Researcher: The target is the Rab-GAP TBC domain of TBC1 domain family member 7 from Xenopus tropicalis: PLPSMYRILVWKVLLGILPHHQESHPMVMEYRREQYQDVYHALQVIHFISEATPKIEVFLYMYHLETGKLSQSQPYPMEPEDDIFLAIASTMEEMVDDDVDCYWLIRNFVNHFDSKFKDSKLQLHKAFEHYLNLEDSRLVAHLKASSALEKLPYDLWFKKCFAGCLSASSLQRVWDKLVSGS

The starting design is an 89-residue minibinder: GMLPFLFRFIIVKALQIQFAEAMASGGGSPEINAEIRELFRQIQDVLNRAFDVVFDNDDDDPAAQERARELRRELRRAMLQFVDALERR

In silico complex, binder last:
């Protein structure tokens, strides 16, 4: 596990926000802040945000603007992947005080894991069936009879990287492993 | 490591659905309902303790492996007792 005081720095390096060598960190973060400010200002100019707009919604609109998905419809058309973004954003905001760091971490975390769970889905399904076959037969029979396993939102959990499913401290340790690639 | 823990997390979440449905239904005696609440609390406690062992120790540590095996046995026992109590309710 990572020491908590260095977690954010390590995540910034592993997610590609910062380079490995420390001498360039201040210059790189200045460029990151300038880009953040440019996107934020653009949203202000087109009247998408105000001081009353909740921070995680501001981050969502910034992300949509940068990815070419910003809609002009009213009310704003929310898609299922937006709920995923907001869950990750809400969790990251609890962990990270600086808004610039927070947005870049959310953005790079979402981009990094967007495609990886599609590739892992079959492997995870096979692993689940393996462990289920090894579990106590009475427990398995009960779970199948109740259909409780069929009600679970597996895709949502994996796509949200368990945001909202675990305590904040537990989730930090899970995310440490995900970001490191283990 | 992580995959065996994830499997057990999923099973506990399925039992949590059943727990919530049972408590919302208004059936059962106060005594059986109290037993079910305590058994589910024990399930959550053991899962949390297993989480700490898995994520705070090296996969290669024999003491951590033995601790994890003990916690998995404890979790299974609590889950079966919980299922039995639900069926008696």
């Amino acid at each position: 596990p990572l020491p908590s005081m260095y977690r954010i720095l390590v995540w910034k390096v592993l997610l590609g926000i910062l380079p490995h060598h420390q001498e360039s960190h201040p210059m790189v973060m200045e460029y990151r802040r300038e880009q953040y400010q440019d996107v934020y200002h653009a949203l202000q100019v087109i009247h998408f945000i105000s001081e009353a707009t909740p921070k995680i919604e501001v981050f969502l609109y910034m992300y949509h603007l940068e990815t070419g998905k910003l809609s002009q419809s009213q009310p704003y058309p929310m898609e299922p992947e937006d709920d995923i973004f907001l869950a990750i954003a809400s969790t990251m905001e609890e962990m990270v005080d600086d808004d610039v760091d927070c947005y870049w971490l959310i953005r790079n975390f979402v981009n990094h894991f967007d495609s990886k769970f599609k590739d892992s889905k079959l492997q995870l399904h096979k692993a689940f069936e393996h462990y289920l076959n090894l579990e106590d037969s009475r427990l398995v029979a009960h779970l199948k009879a109740s259909s409780a396993l069929e009600k679970l939102p597996y895709d949502l959990w994996f796509k949200k990287c368990f945001a909202g499913c675990l305590s904040a401290s537990s989730l930090q340790r899970v995310w440490d492993k995900l970001v490191s690639g283990s | 490591g992580m995959l065996p823990f994830l499997f057990r997390f999923i099973i506990v979440k399925a039992l949590q659905i059943q727990f919530a449905e049972a408590m919302a239904s208004g059936g059962g005696s106060p005594e059986i309902n109290a037993e079910i609440r305590e058994l589910f609390r024990q399930i959550q406690d053991v899962l949390n303790r297993a989480f700490d062992v898995v994520f705070d120790n090296d996969d290669d540590d024999p003491a951590a492996q033995e601790r994890a095996r003990e916690l998995r046995r404890e979790l299974r026992r609590a889950m079966l007792q919980f299922v039995d109590a639900l069926e008696r309710r």

How does it sit?

Modeller: Every structure and outcome here comes from prediction, with no assay behind it. Binder helix 1 lays L3, L6, F7, F9 and I10 across the target's aromatic residues F128, Y131, Y154, W157, F158 and F162. Helix 2 rests F51 and F55 against target V174, while D52 and D56 pair with target R173. Helix 3 covers target D136, L139 and H142. Throughout, residues numbered above 89 are the target's, and all changes are in the binder.

Researcher: Would M2L be preferred over the starting design?

Modeller: Yes, it is predicted to bind better and becomes the incumbent. At the start of helix 1, methionine touches target V174, whereas leucine meets L178. The branched side chain may fit this hydrophobic spot more snugly.

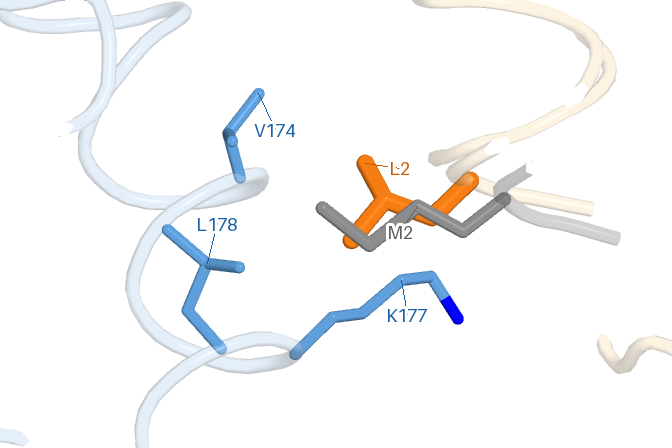
M2L beside target V174, K177 and L178, with the old side chain gray, the new one orange and target residues blue. Only one of the repeated predictions is pictured each time, with dashes for its possible hydrogen bonds; a bond that most other predictions lack is treated as absent in the text.

Researcher: Would I10Y tighten or loosen the grip?

Modeller: Tighten it, as modelled, so it is carried forward. Tyrosine keeps isoleucine's contacts with target F128, Y154 and W157, trades F158 for L149 and L152, and hydrogen-bonds to the L149 backbone. Its longer reach and polar tip plausibly help in this design.

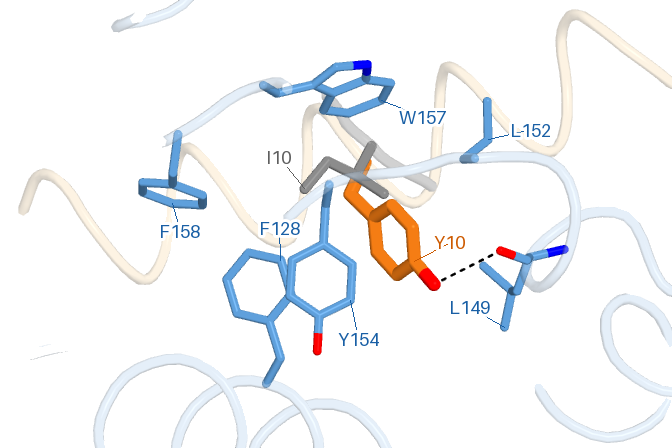
I10Y among target F128, L149, L152, Y154, W157 and F158.

Researcher: In which direction does V83T push binding?

Modeller: Downward, in the prediction, so valine stays. Either residue lies against target H142 from helix 3. Threonine replaces a methyl with a hydroxyl, which may be costly to shield from water.

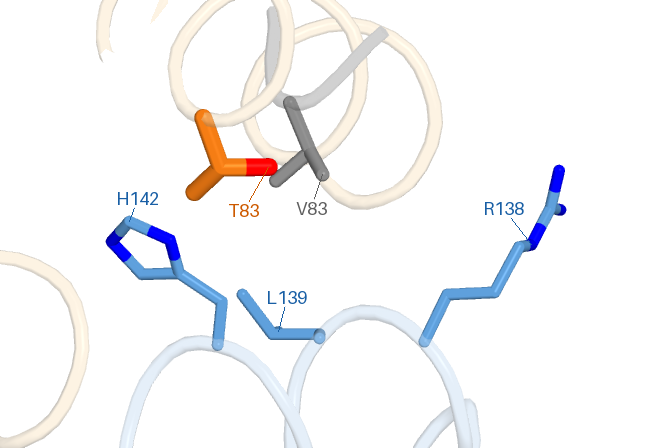
V83T near target R138, L139 and H142.

Researcher: Does F55M strengthen, weaken or preserve binding?

Modeller: It weakens it, by the computed estimate, and is dropped. Methionine meets the same target residues as phenylalanine: R173, V174 and K177. Helix 1 loses some packing, including K13 against target L152, but the local contacts don't explain the decline.

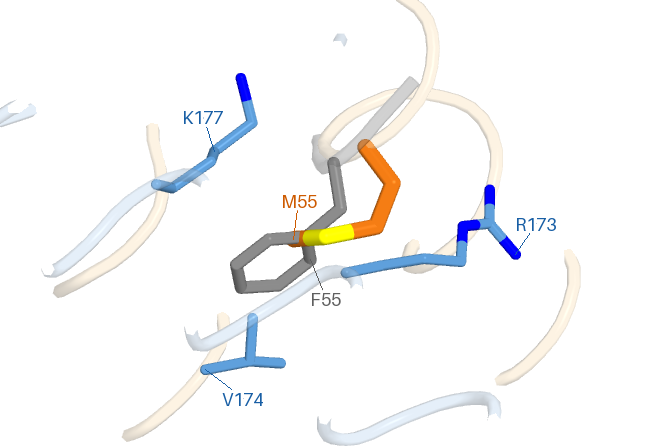
F55M beside target R173, V174 and K177.

Researcher: Is L3G a favourable change?

Modeller: No, it is predicted to be unfavourable. Leucine nestles among target F128, Y131 and F158, while glycine only grazes Y131. Removing the side chain probably leaves those rings less covered, and glycine also tends to destabilize helices.

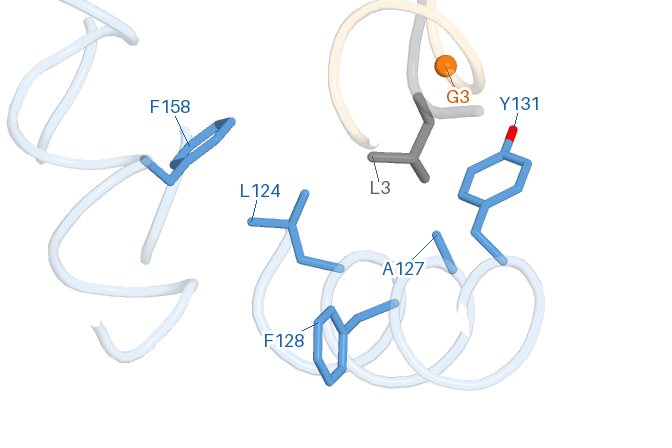
L3G near target F128, Y131 and F158.

Researcher: Would L6F/Q18N/F55M be preferred over the incumbent?

Modeller: No, neither is predicted to bind better, so the incumbent stays. F6 adds target V174 to leucine's contacts with F158 and F162. The shorter N18 keeps the hydrogen bond to target H142 but stops packing against it and S146, and M55 retains phenylalanine's partners. Gains and losses may cancel.

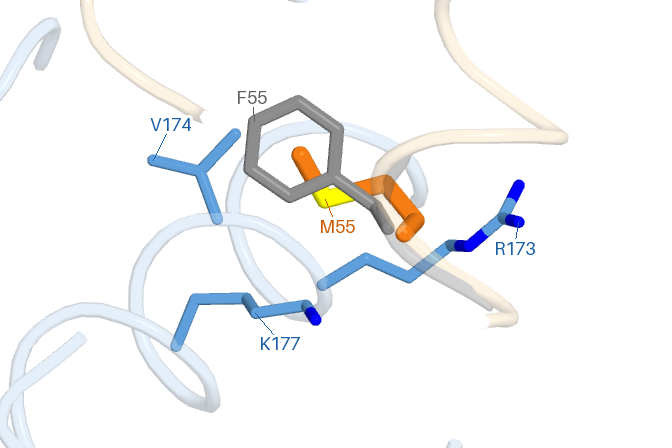
The F55M part of L6F/Q18N/F55M, with target R173, V174 and K177.

Researcher: Would F51Y tighten or loosen the hold?

Modeller: Loosen it greatly, in the model. On helix 2, phenylalanine sits against target S170, R173 and V174. Tyrosine gains a hydrogen bond to the S170 backbone but leaves V174, and binder Y10 loses its bond to L149. Accommodating the hydroxyl may shift the whole binder.

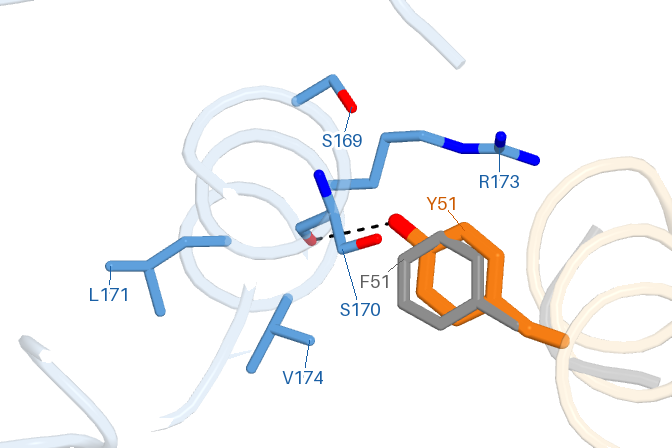
F51Y beside target S170, R173 and V174.

Researcher: Which way does F55E/N57E/R76E move binding?

Modeller: Steeply downward, by prediction. E55 exchanges phenylalanine's packing for a salt bridge with target K177, and loop residue 57 loses its backbone hydrogen bond to that lysine. Where R76 rests on target D136, E76 puts negative charge beside both E135 and D136. Repulsion and lost packing are plausible causes, though this round can't separate them.

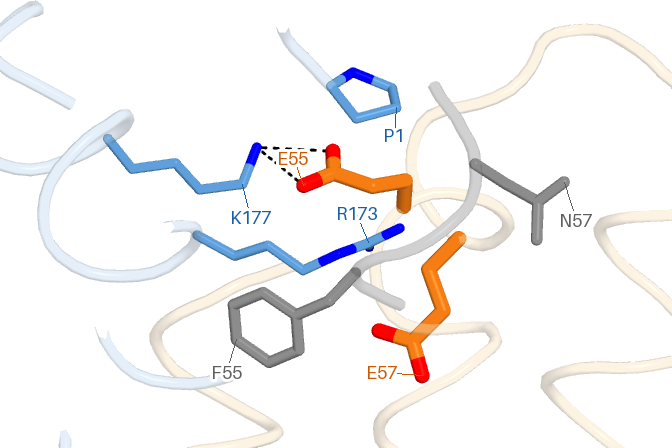
F55E and N57E near target P1, R173 and K177, with the old binder laid onto the new pose.

Researcher: What is your estimate for L6F/F55M/R67E: stronger, weaker or unchanged?

Modeller: Stronger, as computed, and all three changes join the incumbent. F6 keeps target F158 and F162 and extends to L166 and V174. M55 has the same neighbours as F55, and position 67 on helix 3 makes no lasting target contact before or after. The larger ring may fill the hydrophobic patch better, but this round alone credits no single change.

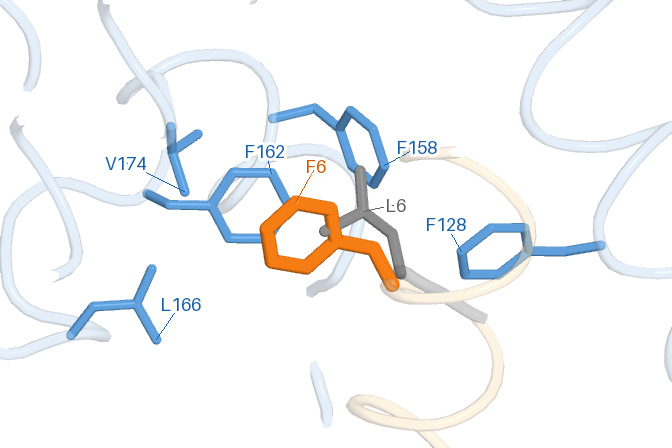
L6F among target F128, F158, F162, L166 and V174.

Researcher: Is E21D favourable?

Modeller: It is predicted to be neutral, so E21 stays. The shorter aspartate gives up the salt bridge from helix 1 to target K151. That pair may be worth little, or a new one between binder R8 and target E135 may compensate.

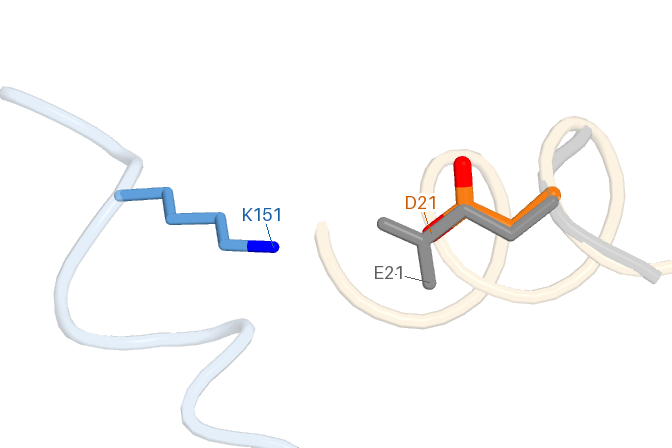
E21D near target K151.

Researcher: Would K13I be preferred for engaging the target?

Modeller: No, the incumbent is expected to bind far better. Both residues touch target L152 and W157, but with isoleucine, binder L3 loses F158 and F6 loses L166 and V174. A branched side chain in place of slender lysine may unseat helix 1.

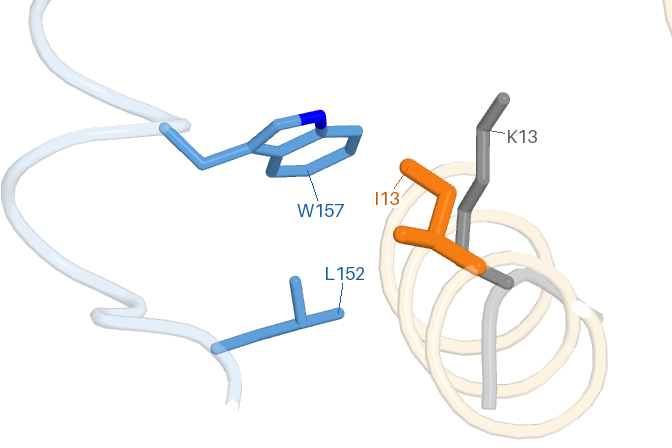
K13I beside target L152 and W157.

Researcher: Would the reversion F6L tighten or loosen the grip?

Modeller: Loosen it sharply, as modelled. Phenylalanine spans target F158, F162, L166 and V174, while leucine reaches only F162. This isolates position 6 and suggests that the incumbent depends on the ring filling that space.

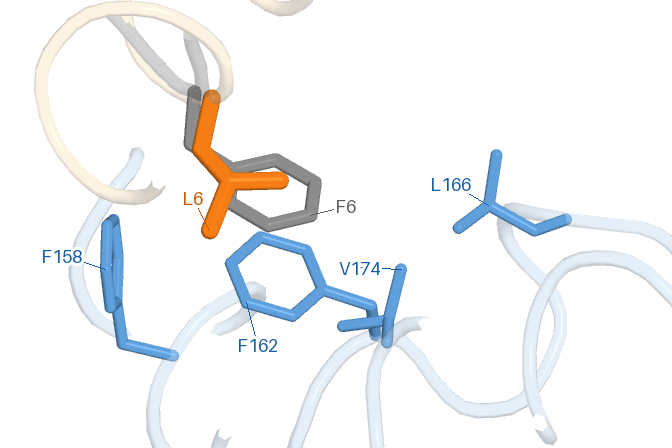
F6L among target F158, F162, L166 and V174.

Researcher: In which direction does M55F push binding?

Modeller: Nowhere much; predicted binding stays put, and M55 is kept. Both residues cover target R173, V174 and K177. Methionine therefore seems unnecessary for the gain from L6F/F55M/R67E, and its earlier cost appears to depend on the surrounding sequence.

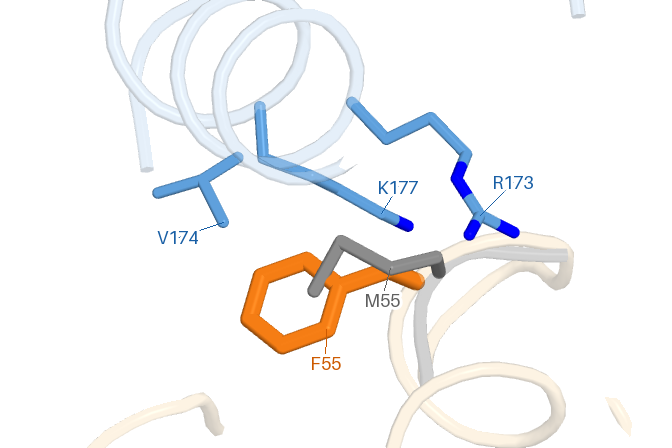
M55F beside target R173, V174 and K177.

Researcher: Does V83Y strengthen, weaken or preserve binding?

Modeller: It preserves it, by the computed estimate, so valine remains. Tyrosine touches target L139 as well as H142, but binder Q18 loses its hydrogen bond to H142 and L15 comes off L143. The extra packing may simply offset those losses.

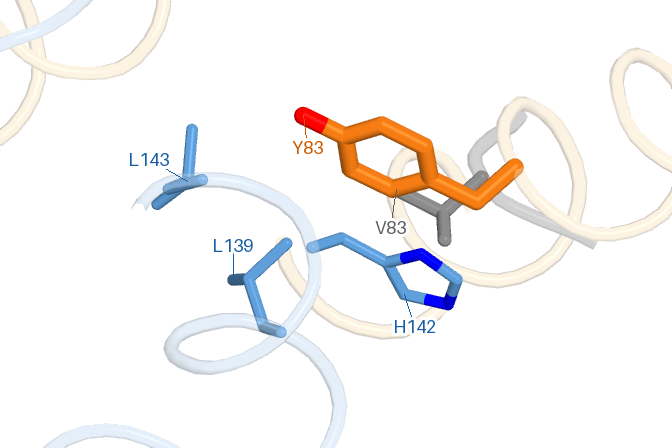
V83Y near target L139, H142 and L143.

Researcher: Is F7Y a favourable change?

Modeller: Neither favourable nor harmful in the prediction, and F7 stays. The ring still lies against target F128, Y131 and L132, and the hydroxyl adds a hydrogen bond to E135. That bond may only repay the cost of taking both groups away from water.

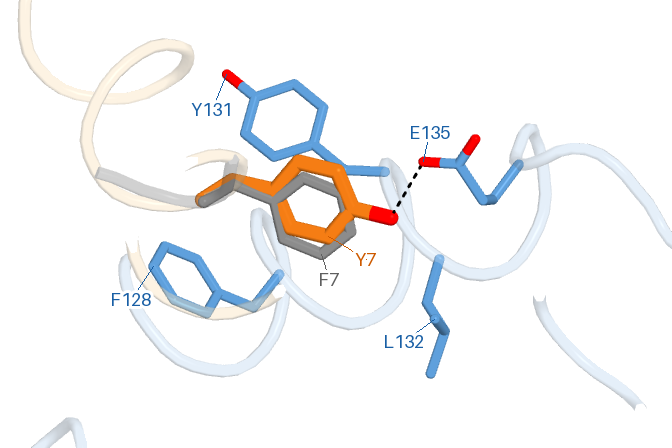
F7Y among target F128, Y131, L132 and E135.

Researcher: Would K13A/Q18D/L80V be preferred over the incumbent?

Modeller: No, the incumbent is predicted to bind much better. A13 loses target W157 and scarcely reaches L152. D18 keeps its hold on H142 and hydrogen-bonds to S146 instead of packing against it. On helix 3, V80 keeps D136 but loses L139. All three side chains shrink, so lost packing is a likely cause, though none can be singled out.

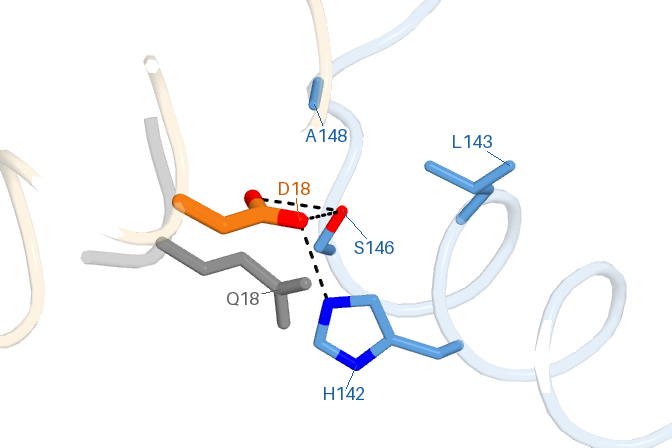
The Q18D part of K13A/Q18D/L80V, with target H142, L143, S146 and A148.

Researcher: Would K13F tighten or loosen the hold?

Modeller: Loosen it greatly, by prediction. Phenylalanine still meets target L152 and W157, yet binder L3 and F6 both lose F158, and F6 loses L166. As with isoleucine, contacts suffer further along the helix, suggesting that lysine's flexible stem and charged tip suit this site better than hydrophobic bulk.

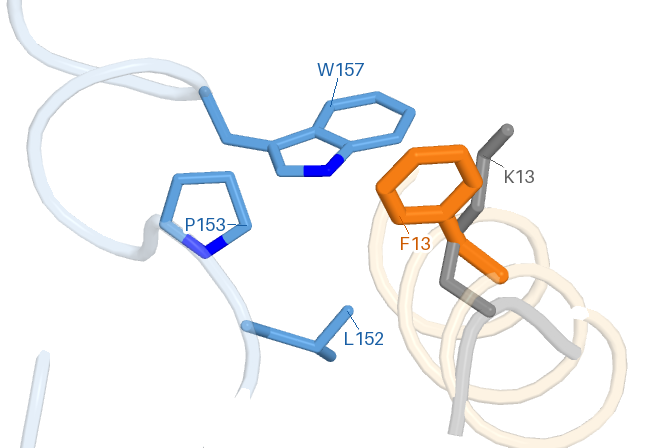
K13F beside target L152, P153 and W157.

Researcher: Which way does the reversion Y10I move binding?

Modeller: Modelled binding stays about level, so Y10 is kept. Isoleucine holds target F128, Y154 and W157 and picks up F158, while giving up L149, L152 and the backbone hydrogen bond. Tyrosine's earlier advantage doesn't show in this background, and the contacts don't clearly say why.

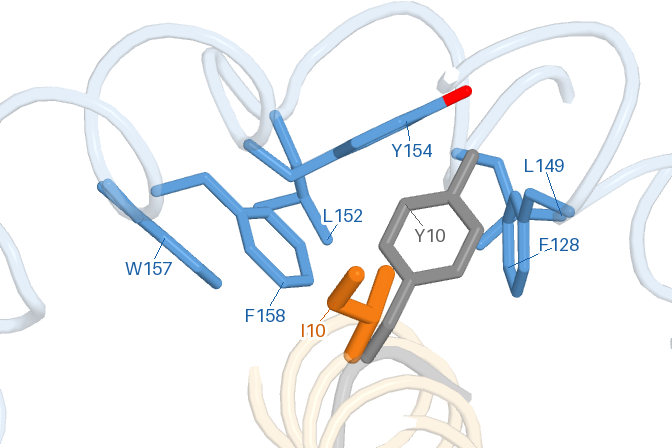
Y10I among target F128, L149, L152, Y154, W157 and F158.

Researcher: Which design comes out best overall?

Modeller: The one carrying M2L/L6F/I10Y/F55M/R67E. It is predicted to bind far better than the start, and its interface is modelled with confidence. Its sequence is: GLLPFFFRFYIVKALQIQFAEAMASGGGSPEINAEIRELFRQIQDVLNRAFDVVMDNDDDDPAAQEEARELRRELRRAMLQFVDALERR

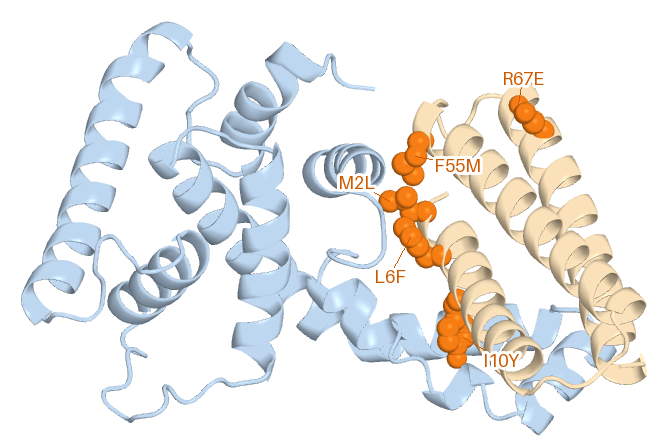
The whole final complex, with the target pale blue, the binder pale orange and side chains that differ from the start as orange spheres.

Researcher: What does this target want from a binder?

Modeller: The predictions favour a helix 1 that covers the target's aromatic surface with large hydrophobic side chains. The clearest cases are phenylalanine at binder position 6, spanning target F158, F162, L166 and V174, and leucine at 3, against F128, Y131 and F158. Leucine is preferred to methionine at 2, and position 7 accepts phenylalanine or tyrosine. Tyrosine at 10 helps early, though isoleucine matches it in the final design. Position 13 favours lysine across target L152 and W157.

On helix 2, they favour phenylalanine at 51 and, alongside F6, either phenylalanine or methionine at 55. D52 and D56 pair with target R173, though neither is varied. On helix 3, position 83 takes valine or tyrosine.

The predictions argue against glycine at 3, isoleucine or phenylalanine at 13, tyrosine at 51 and threonine at 83. They also disfavour shrinking 13, 18 and 80 together, or making 55, 57 and 76 all acidic, with 76 facing target E135 and D136. A new hydrogen bond or salt bridge is no reliable gain in these models, especially when it costs hydrophobic packing.